User: The target is a DRBM domain-containing protein from Gloeophyllaceae, possibly just one domain of it.

Target sequence: MPVQHPTMHLNNFLQAHGGTQQMEMRQSEEGPNHERKWRVVVFINNIQYGTGLGHDLTAAKKAAAQETLTLISANGNRLLG

Starting antibody Fv, numbered sequentially along each chain: VH: EVQLVESGGGLVQPKGSLKLSCAASGFTFSDYWMNWVRQAPGKGLEWVARIESKSDLYATYYADSVKDRFTISRDDSQSMLYLQMNNLKTEDTAMYYCVRSDYILVGGGRLYYLEYWGQGTLVTVSA VL: DIQMTQSTSSLSASLGDRVTISCRASQDVNGNVNWYQQKPDGTVKVLIYYADRLASGVPSRFSGSGSGTDYSLTISNLEQEDIATYFCQQYSFTSYTFGGGTKLEIK

The two are predicted to dock like this:
């Protein structure tokens, strides 16, 4: 169930649940420039949540944020617990 | 019934190459992250490399000490994990373990840890 | 990479004692620390994950604690089978990082 602007939605969720400082988006880049791929992984309180791939960093962040929201929703919209 | 059996270790000269294998059984191999961890004689544990599951698109990661010299790979159809080691150095001398990662759920996220370890295969790099 | 430091490399204690093994991370890891036991024969098993959660089948005399950068493993009522080397470990995005280990001997 994708949301519009998943990065913003995730930031809003975190602000309502203790602040965005809990989140770190760890990123890596691989491949040659013409086949460059970005991988982003969201960690919240050092626990791994969503992973996203994209041809640019923005797309990868968006995918990772969306998967993170999906995982949070599956856990009853709660972090640790 | 999870079993991990390493092979391919031996004596090799510096700058040489060696390929390690790990035969896995008792679980659906493609579902799991797999690792190599090594331990030099009388020393602590050192993680070497990870290859992630099919669902995580087989992403690979390496310790800085082996990056560009070692290549981790897997063959899910044969339930085999591999480590190609090139340009070997004396500091690569160690027992090499094949290790399956498991995870526990913390909230909706995953915390990974090293659950099942093989018996190891010894690599000795000596002039 | 995050560095994990176990400042005590070896520790000697008597049966029945309570010992605490310390581990410090180079940055805040917010509880993402696991503890492993390596027996003298080389076998390794997880004791604690997420700082204080006891792994299945591990005796309750083992416990973990800590937050931020400072973590510890406590073994109460030491038994002969607890002769082992203990490692703390942190999972990061790209790597696992082990502490240097603390070897426990029983007098």
């Amino acid at each position: 169930m994708p949301v519009q602007h998943p990065t913003m939605h995730l930031n809003n969720f975190l602000q309502a649940h203790g602040g965005t400082q809990q989140m770190e988006m760890r990123q890596s880049e691989e491949g040659p420039n013409h086949e460059r791929k970005w991988r982003v992984v969201v960690f919240i309180n050092n626990i791994q949540y969503g992973t996203g791939l994209g041809h640019d960093l923005t797309a990868a962040k968006k995918a990772a944020a969306q998967e993170t929201l999906t995982l949070i929703s599956a856990n009853g919209n709660r972090l640790l617990g | 019934e999870v079993q991990l059996v390493e092979s391919g270790g031996g004596l090799v000269q510096p700058k040489g190459s060696l390929k390690l294998s790990c035969a896995a059984s008792g679980f659906t191999f493609s579902d799991y992250w797999m690792n190599w961890v090594r331990q030099a004689p009388g020393k602590g544990l050192e993680w070497v490399a990870r290859i992630e599951s099919k669902s995580d698109l087989y992403a690979t990661y390496y310790a800085d000490s082996v990056k560009d010299r070692f290549t981790i790979s897997r063959d899910d159809s044969q339930s085999m994990l591999y480590l190609q080691m090139n340009n070997l150095k004396t500091e690569d001398t160690a027992m090499y373990y094949c290790v399956r990662s498991d995870y526990i759920l913390v909230g909706g996220g995953r915390l990974y840890y090293l659950e099942y370890w093989g018996q190891g295969t010894l690599v000795t790099v000596s002039a | 990479d995050i560095q994990m430091t176990q400042s005590t490399s070896s520790l000697s204690a008597s049966l029945g004692d309570r010992v605490t093994i310390s581990c410090r991370a180079s940055q805040d890891v917010n509880g993402n620390v696991n503890w492993y036991q390596q027996k003298p024969d080389g076998t390794v098993k997880v004791l604690i994950y997420y700082a204080d959660r006891l792994a299945s089948g591990v005796p309750s005399r083992f416990s973990g604690s800590g937050s931020g950068t400072d973590y510890s493993l406590t073994i109460s009522n030491l038994e002969q089978e607890d002769i082992a080397t203990y490692f703390c470990q942190q999972y990061s995005f790209t790597s696992y990082t082990f502490g240097g280990g603390t070897k426990l001997e029983i007098k």

Model: Every structure and change in binding described here is predicted, not measured.

User: What does heavy Y112→H do?

Model: It is strongly disfavored by the calculation. Heavy Y112, in CDR-H3, packs against target Q48, and with histidine the antibody finds no reliable placement. The smaller ring may offer too little packing in this setting.

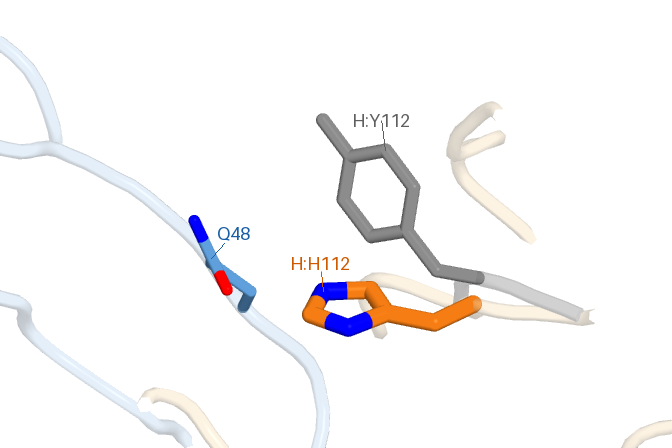
Heavy Y112→H by target Q48, overlaid on the earlier pose, with the old side chain gray, the new one orange and target residues blue. Here and below, any dashes link polar atoms that lie close in one sampled model; the description keeps to bonds found in a majority of the models.

User: And light F93→D?

Model: Predicted affinity is lower. This CDR-L3 phenylalanine lies against target R26, Q27, S28, V41 and F43, whereas the aspartate variant has no dependable binding mode. A short, charged group probably suits that partly hydrophobic patch poorly.

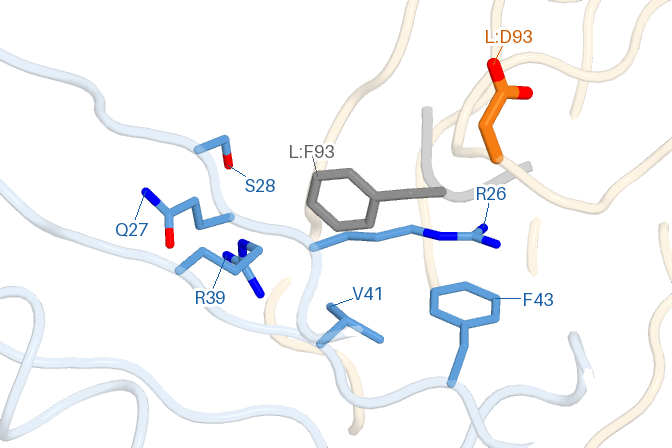
Light F93→D overlaid on the earlier pose, near target R26, V41 and F43.

User: What about heavy G108→H / Y112→N?

Model: The pair comes out far behind in the prediction. In CDR-H3, G108 only grazes target Y49, L71 and N75, while Y112 rests on target Q48. The variant's placement is uncertain, and either added bulk at 108 or the lost ring at 112 could be responsible.

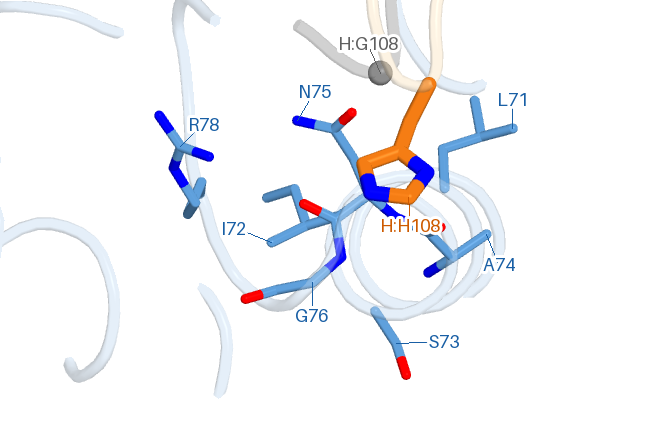
Heavy G108→H overlaid on the earlier pose, near target L71, N75 and R78.

User: How does heavy Y112→R fare?

Model: It is computed to be very unfavorable. No clear arrangement replaces the one with tyrosine against target Q48. A flexible, charged chain seems a poor substitute for the ring.

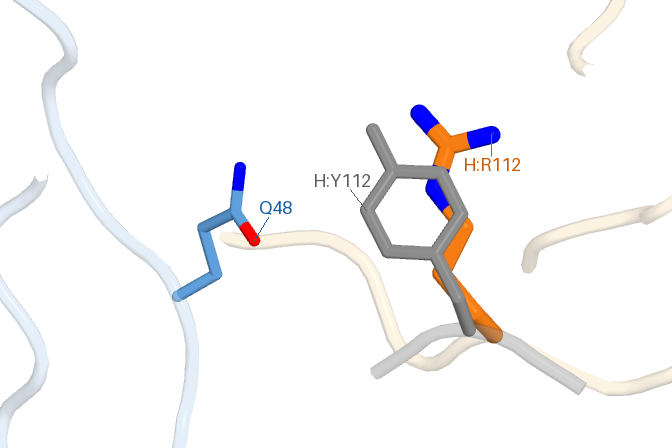
Heavy Y112→R overlaid on the earlier pose, beside target Q48.

User: What happens with heavy Y112→W / light S92→R?

Model: The combination is predicted to be harmless but no help, so the starting design stays. Tryptophan hydrogen-bonds to target Q48, where tyrosine packed. In CDR-L3, light S92 only brushed target R26, while arginine forms a salt bridge with target E24.

Heavy W33 also gains packing on target Q48, and heavy E52 a salt bridge with target R39. However, light N30 stops packing on target N45, and light F93 on target F43. These gains and losses may cancel.

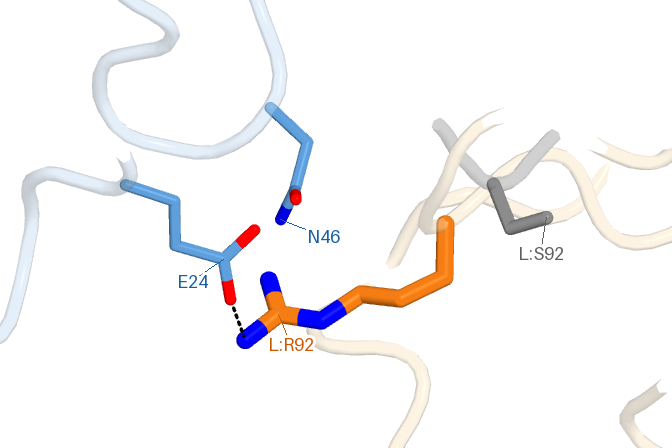
Light S92→R near target E24 and N46, with the old binder overlaid on the new pose.

User: And heavy L57→A?

Model: This is favored by the calculation and becomes the best design so far. The CDR-H2 leucine hardly reaches target R39 and L53, yet alanine packs against R39, perhaps because a smaller side chain lets the loop approach. Light N30 gives up its packing on target N45.

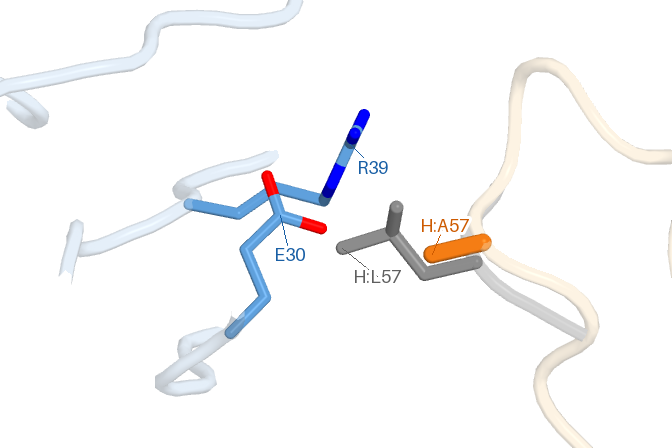
Heavy L57→A near target E30 and R39, with the old binder overlaid on the new pose.

User: With that alanine kept, what does heavy E52→H / G108→Q do?

Model: Predicted affinity is much lower. Heavy E52, in CDR-H2, forms a salt bridge with target R26, and heavy G108 skims target Y49, L71 and N75. The variant has no trustworthy placement. Losing the negative charge is a plausible cause, but the mutation at 108 could also contribute.

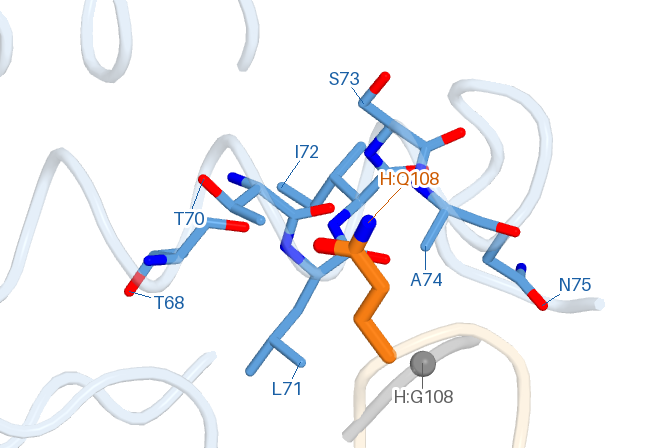
Heavy G108→Q overlaid on the earlier pose, near target L71, I72 and N75.

User: What about light F93→I?

Model: It is predicted to be very harmful. In the best design so far, light F93 packs on target E24, R26 and F43, and its backbone hydrogen-bonds to target N46. With isoleucine the complex is poorly defined, suggesting that hydrophobicity alone is not enough.

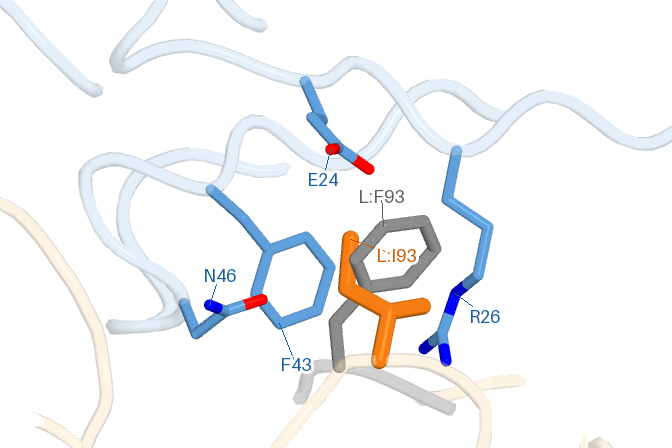
Light F93→I overlaid on the earlier pose, among target E24, R26, F43 and N46.

User: And light Y91→K / F93→I?

Model: This pair comes out ahead in the prediction and is carried forward with heavy A57. Light Y91, also in CDR-L3, packed against target N46. Lysine instead hydrogen-bonds to that residue's backbone, and its own backbone bonds to N46 too. Light I93 packs on target E24, R26, F43 and N46, with its backbone bonding to R26. Light Y50 gains a hydrogen bond to the target N45 backbone.

Since isoleucine alone is disfavored, lysine makes the difference in its presence, possibly by reseating the loop. Lysine by itself is untested.

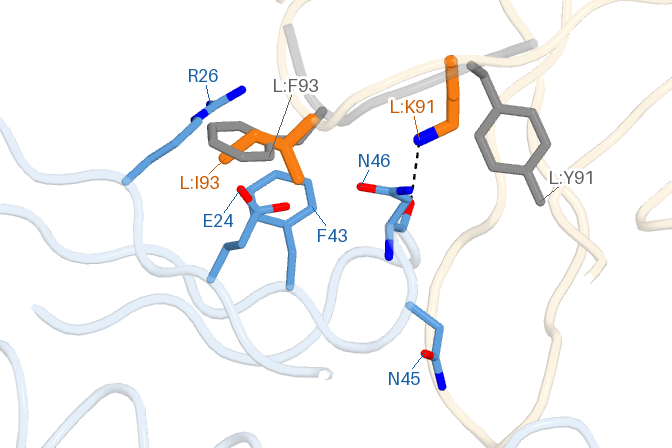
Light Y91→K / F93→I with target E24, R26, F43, N45 and N46.

User: What does heavy Y112→H do on this background?

Model: Here it is computed to be favorable, and it joins the best design so far. Histidine replaces tyrosine's packing on target Q48 with a hydrogen bond, although the light K91 backbone loses its bond to target N46.

The same mutation is strongly disfavored in the starting design. The intervening changes may position Q48 where the smaller, polar ring can bond to it.

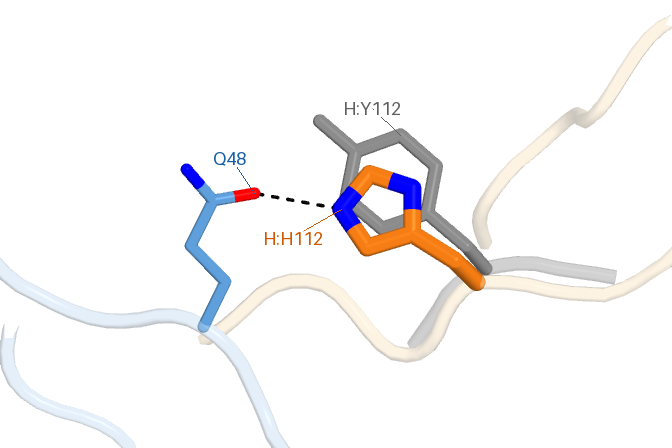
Heavy Y112→H beside target Q48.

User: How about heavy L111→F?

Model: The calculation disfavors it. Both side chains pack on target I47 from CDR-H3, but the surroundings change. Light N32 gains a hydrogen bond to the target N45 backbone, while packing is lost between light Y50 and target N45, light R53 and target L80, and light I93 and target R26. The larger ring may nudge the light chain out of place.

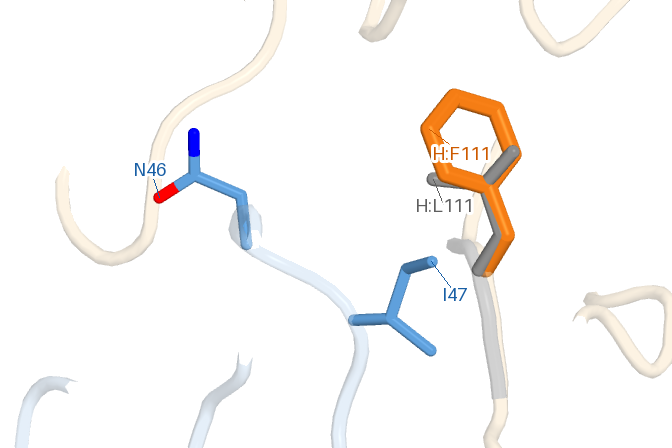
Heavy L111→F beside target N46 and I47.

User: And heavy R110→V?

Model: That variant falls far behind in the prediction. This CDR-H3 arginine forms a backbone-to-backbone hydrogen bond with target Q48, and with valine no convincing complex emerges. Valine could make the same bond, so the contact does not explain the result. A change in loop shape or charge might.

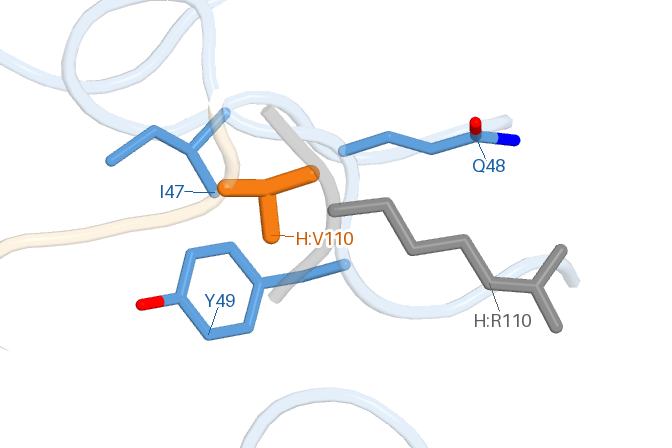
Heavy R110→V overlaid on the earlier pose, near target I47, Q48 and Y49.

User: What comes of light K91→Y / I93→F?

Model: Restoring these starting residues is predicted to be very harmful. Light K91 bonds to the target N46 backbone, and light I93 covers target E24, R26, F43 and N46 while bonding to N46 through its own backbone. With the aromatic pair, the placement becomes uncertain. Heavy H112 thus appears to depend on the altered light loop, since heavy A57 alone does not rescue it.

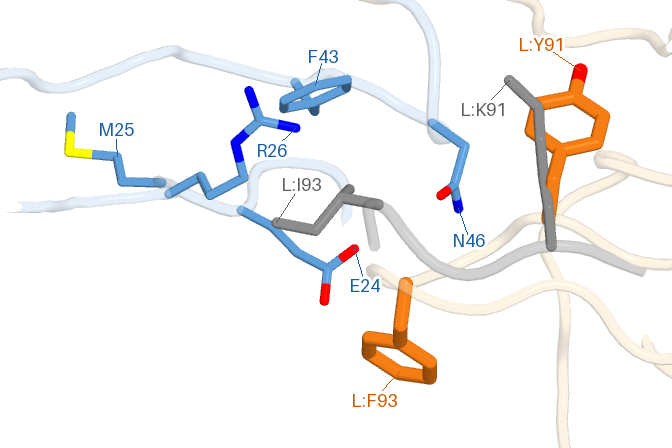
Light K91→Y / I93→F overlaid on the earlier pose, near target E24, R26, F43 and N46.

User: What does heavy R50→G do?

Model: Predicted affinity drops sharply. Heavy R50, in CDR-H2, sits near the like charge of target R26, yet removing it leaves no reliable binding mode. That contact cannot account for the loss. The arginine may support nearby loops, or glycine may make the region too flexible.

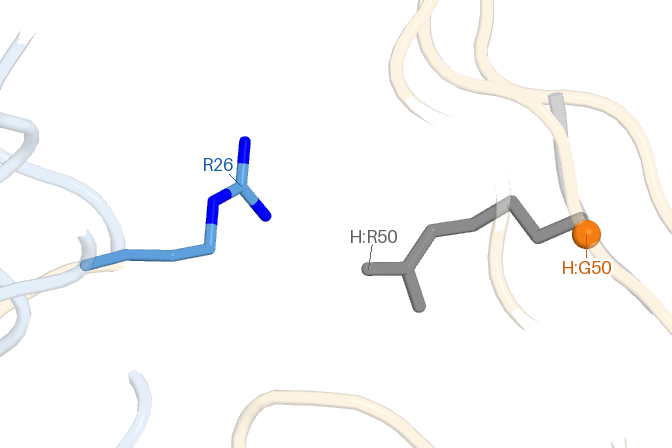
Heavy R50→G overlaid on the earlier pose, near target R26.

User: And heavy E52→D?

Model: It is computed to be strongly unfavorable. Glutamate forms a salt bridge with target R26, whereas aspartate holds no lasting contact with the target. The charge is the same, so its shorter reach is the likely cause. The light K91 backbone regains its bond to target N46, but light Y50 loses packing on target N45, and light R53 on target L80.

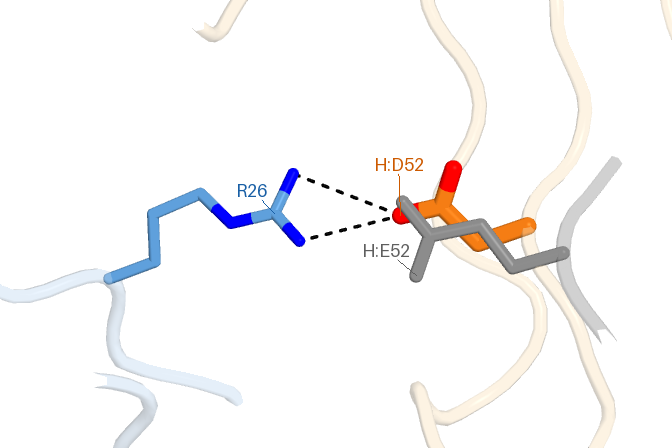
Heavy E52→D near target R26.

User: Which design is best overall?

Model: The one carrying heavy L57→A / Y112→H and light Y91→K / F93→I. Its predicted affinity is much higher than the starting design's, and its interface is modelled with confidence.

Final sequence: VH: EVQLVESGGGLVQPKGSLKLSCAASGFTFSDYWMNWVRQAPGKGLEWVARIESKSDAYATYYADSVKDRFTISRDDSQSMLYLQMNNLKTEDTAMYYCVRSDYILVGGGRLHYLEYWGQGTLVTVSA VL: DIQMTQSTSSLSASLGDRVTISCRASQDVNGNVNWYQQKPDGTVKVLIYYADRLASGVPSRFSGSGSGTDYSLTISNLEQEDIATYFCQQKSITSYTFGGGTKLEIK

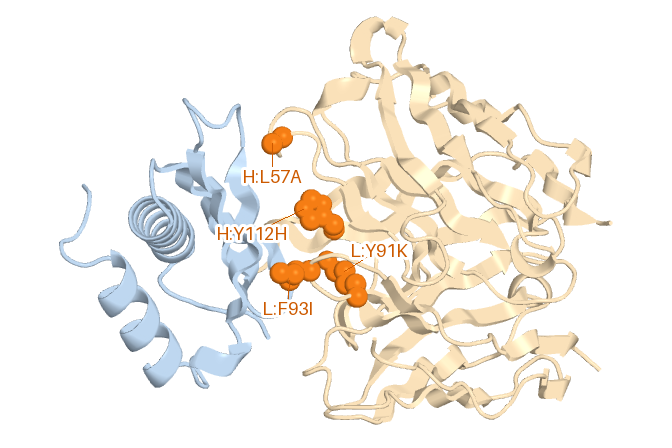
The whole final complex, with the target pale blue, the binder pale orange and side chains that differ from the start as orange spheres.

User: What does this target want from a binder?

Model: The predictions favor a binder that engages target N45 through Y49 with hydrogen bonds and close packing. Heavy D56, H112 and the R110 backbone bond to target Q48, and the heavy V106 and G107 backbones to target Y49. Heavy V106 and L111 give target I47 aliphatic partners. Light N30 and N32 meet target N45 and N46, while light Y50 and R53 pack on target L80.

Target R26 is best served by glutamate's charge and length at heavy 52, with heavy Y61 alongside, and target R39 by a small residue at heavy 57. Lysine at light 91, bonding to target N46, and isoleucine at light 93, against target F43, are favored as a pair. Histidine at heavy 112 is favored only in their company.

The calculations argue against shortening heavy E52, enlarging heavy L111 to phenylalanine, or exchanging heavy R50 for glycine or R110 for valine. They also disfavor arginine at heavy 112, and aspartate or an unaccompanied isoleucine at light 93. Larger residues at heavy 108 appear only in disfavored pairs, so their own effect remains unknown.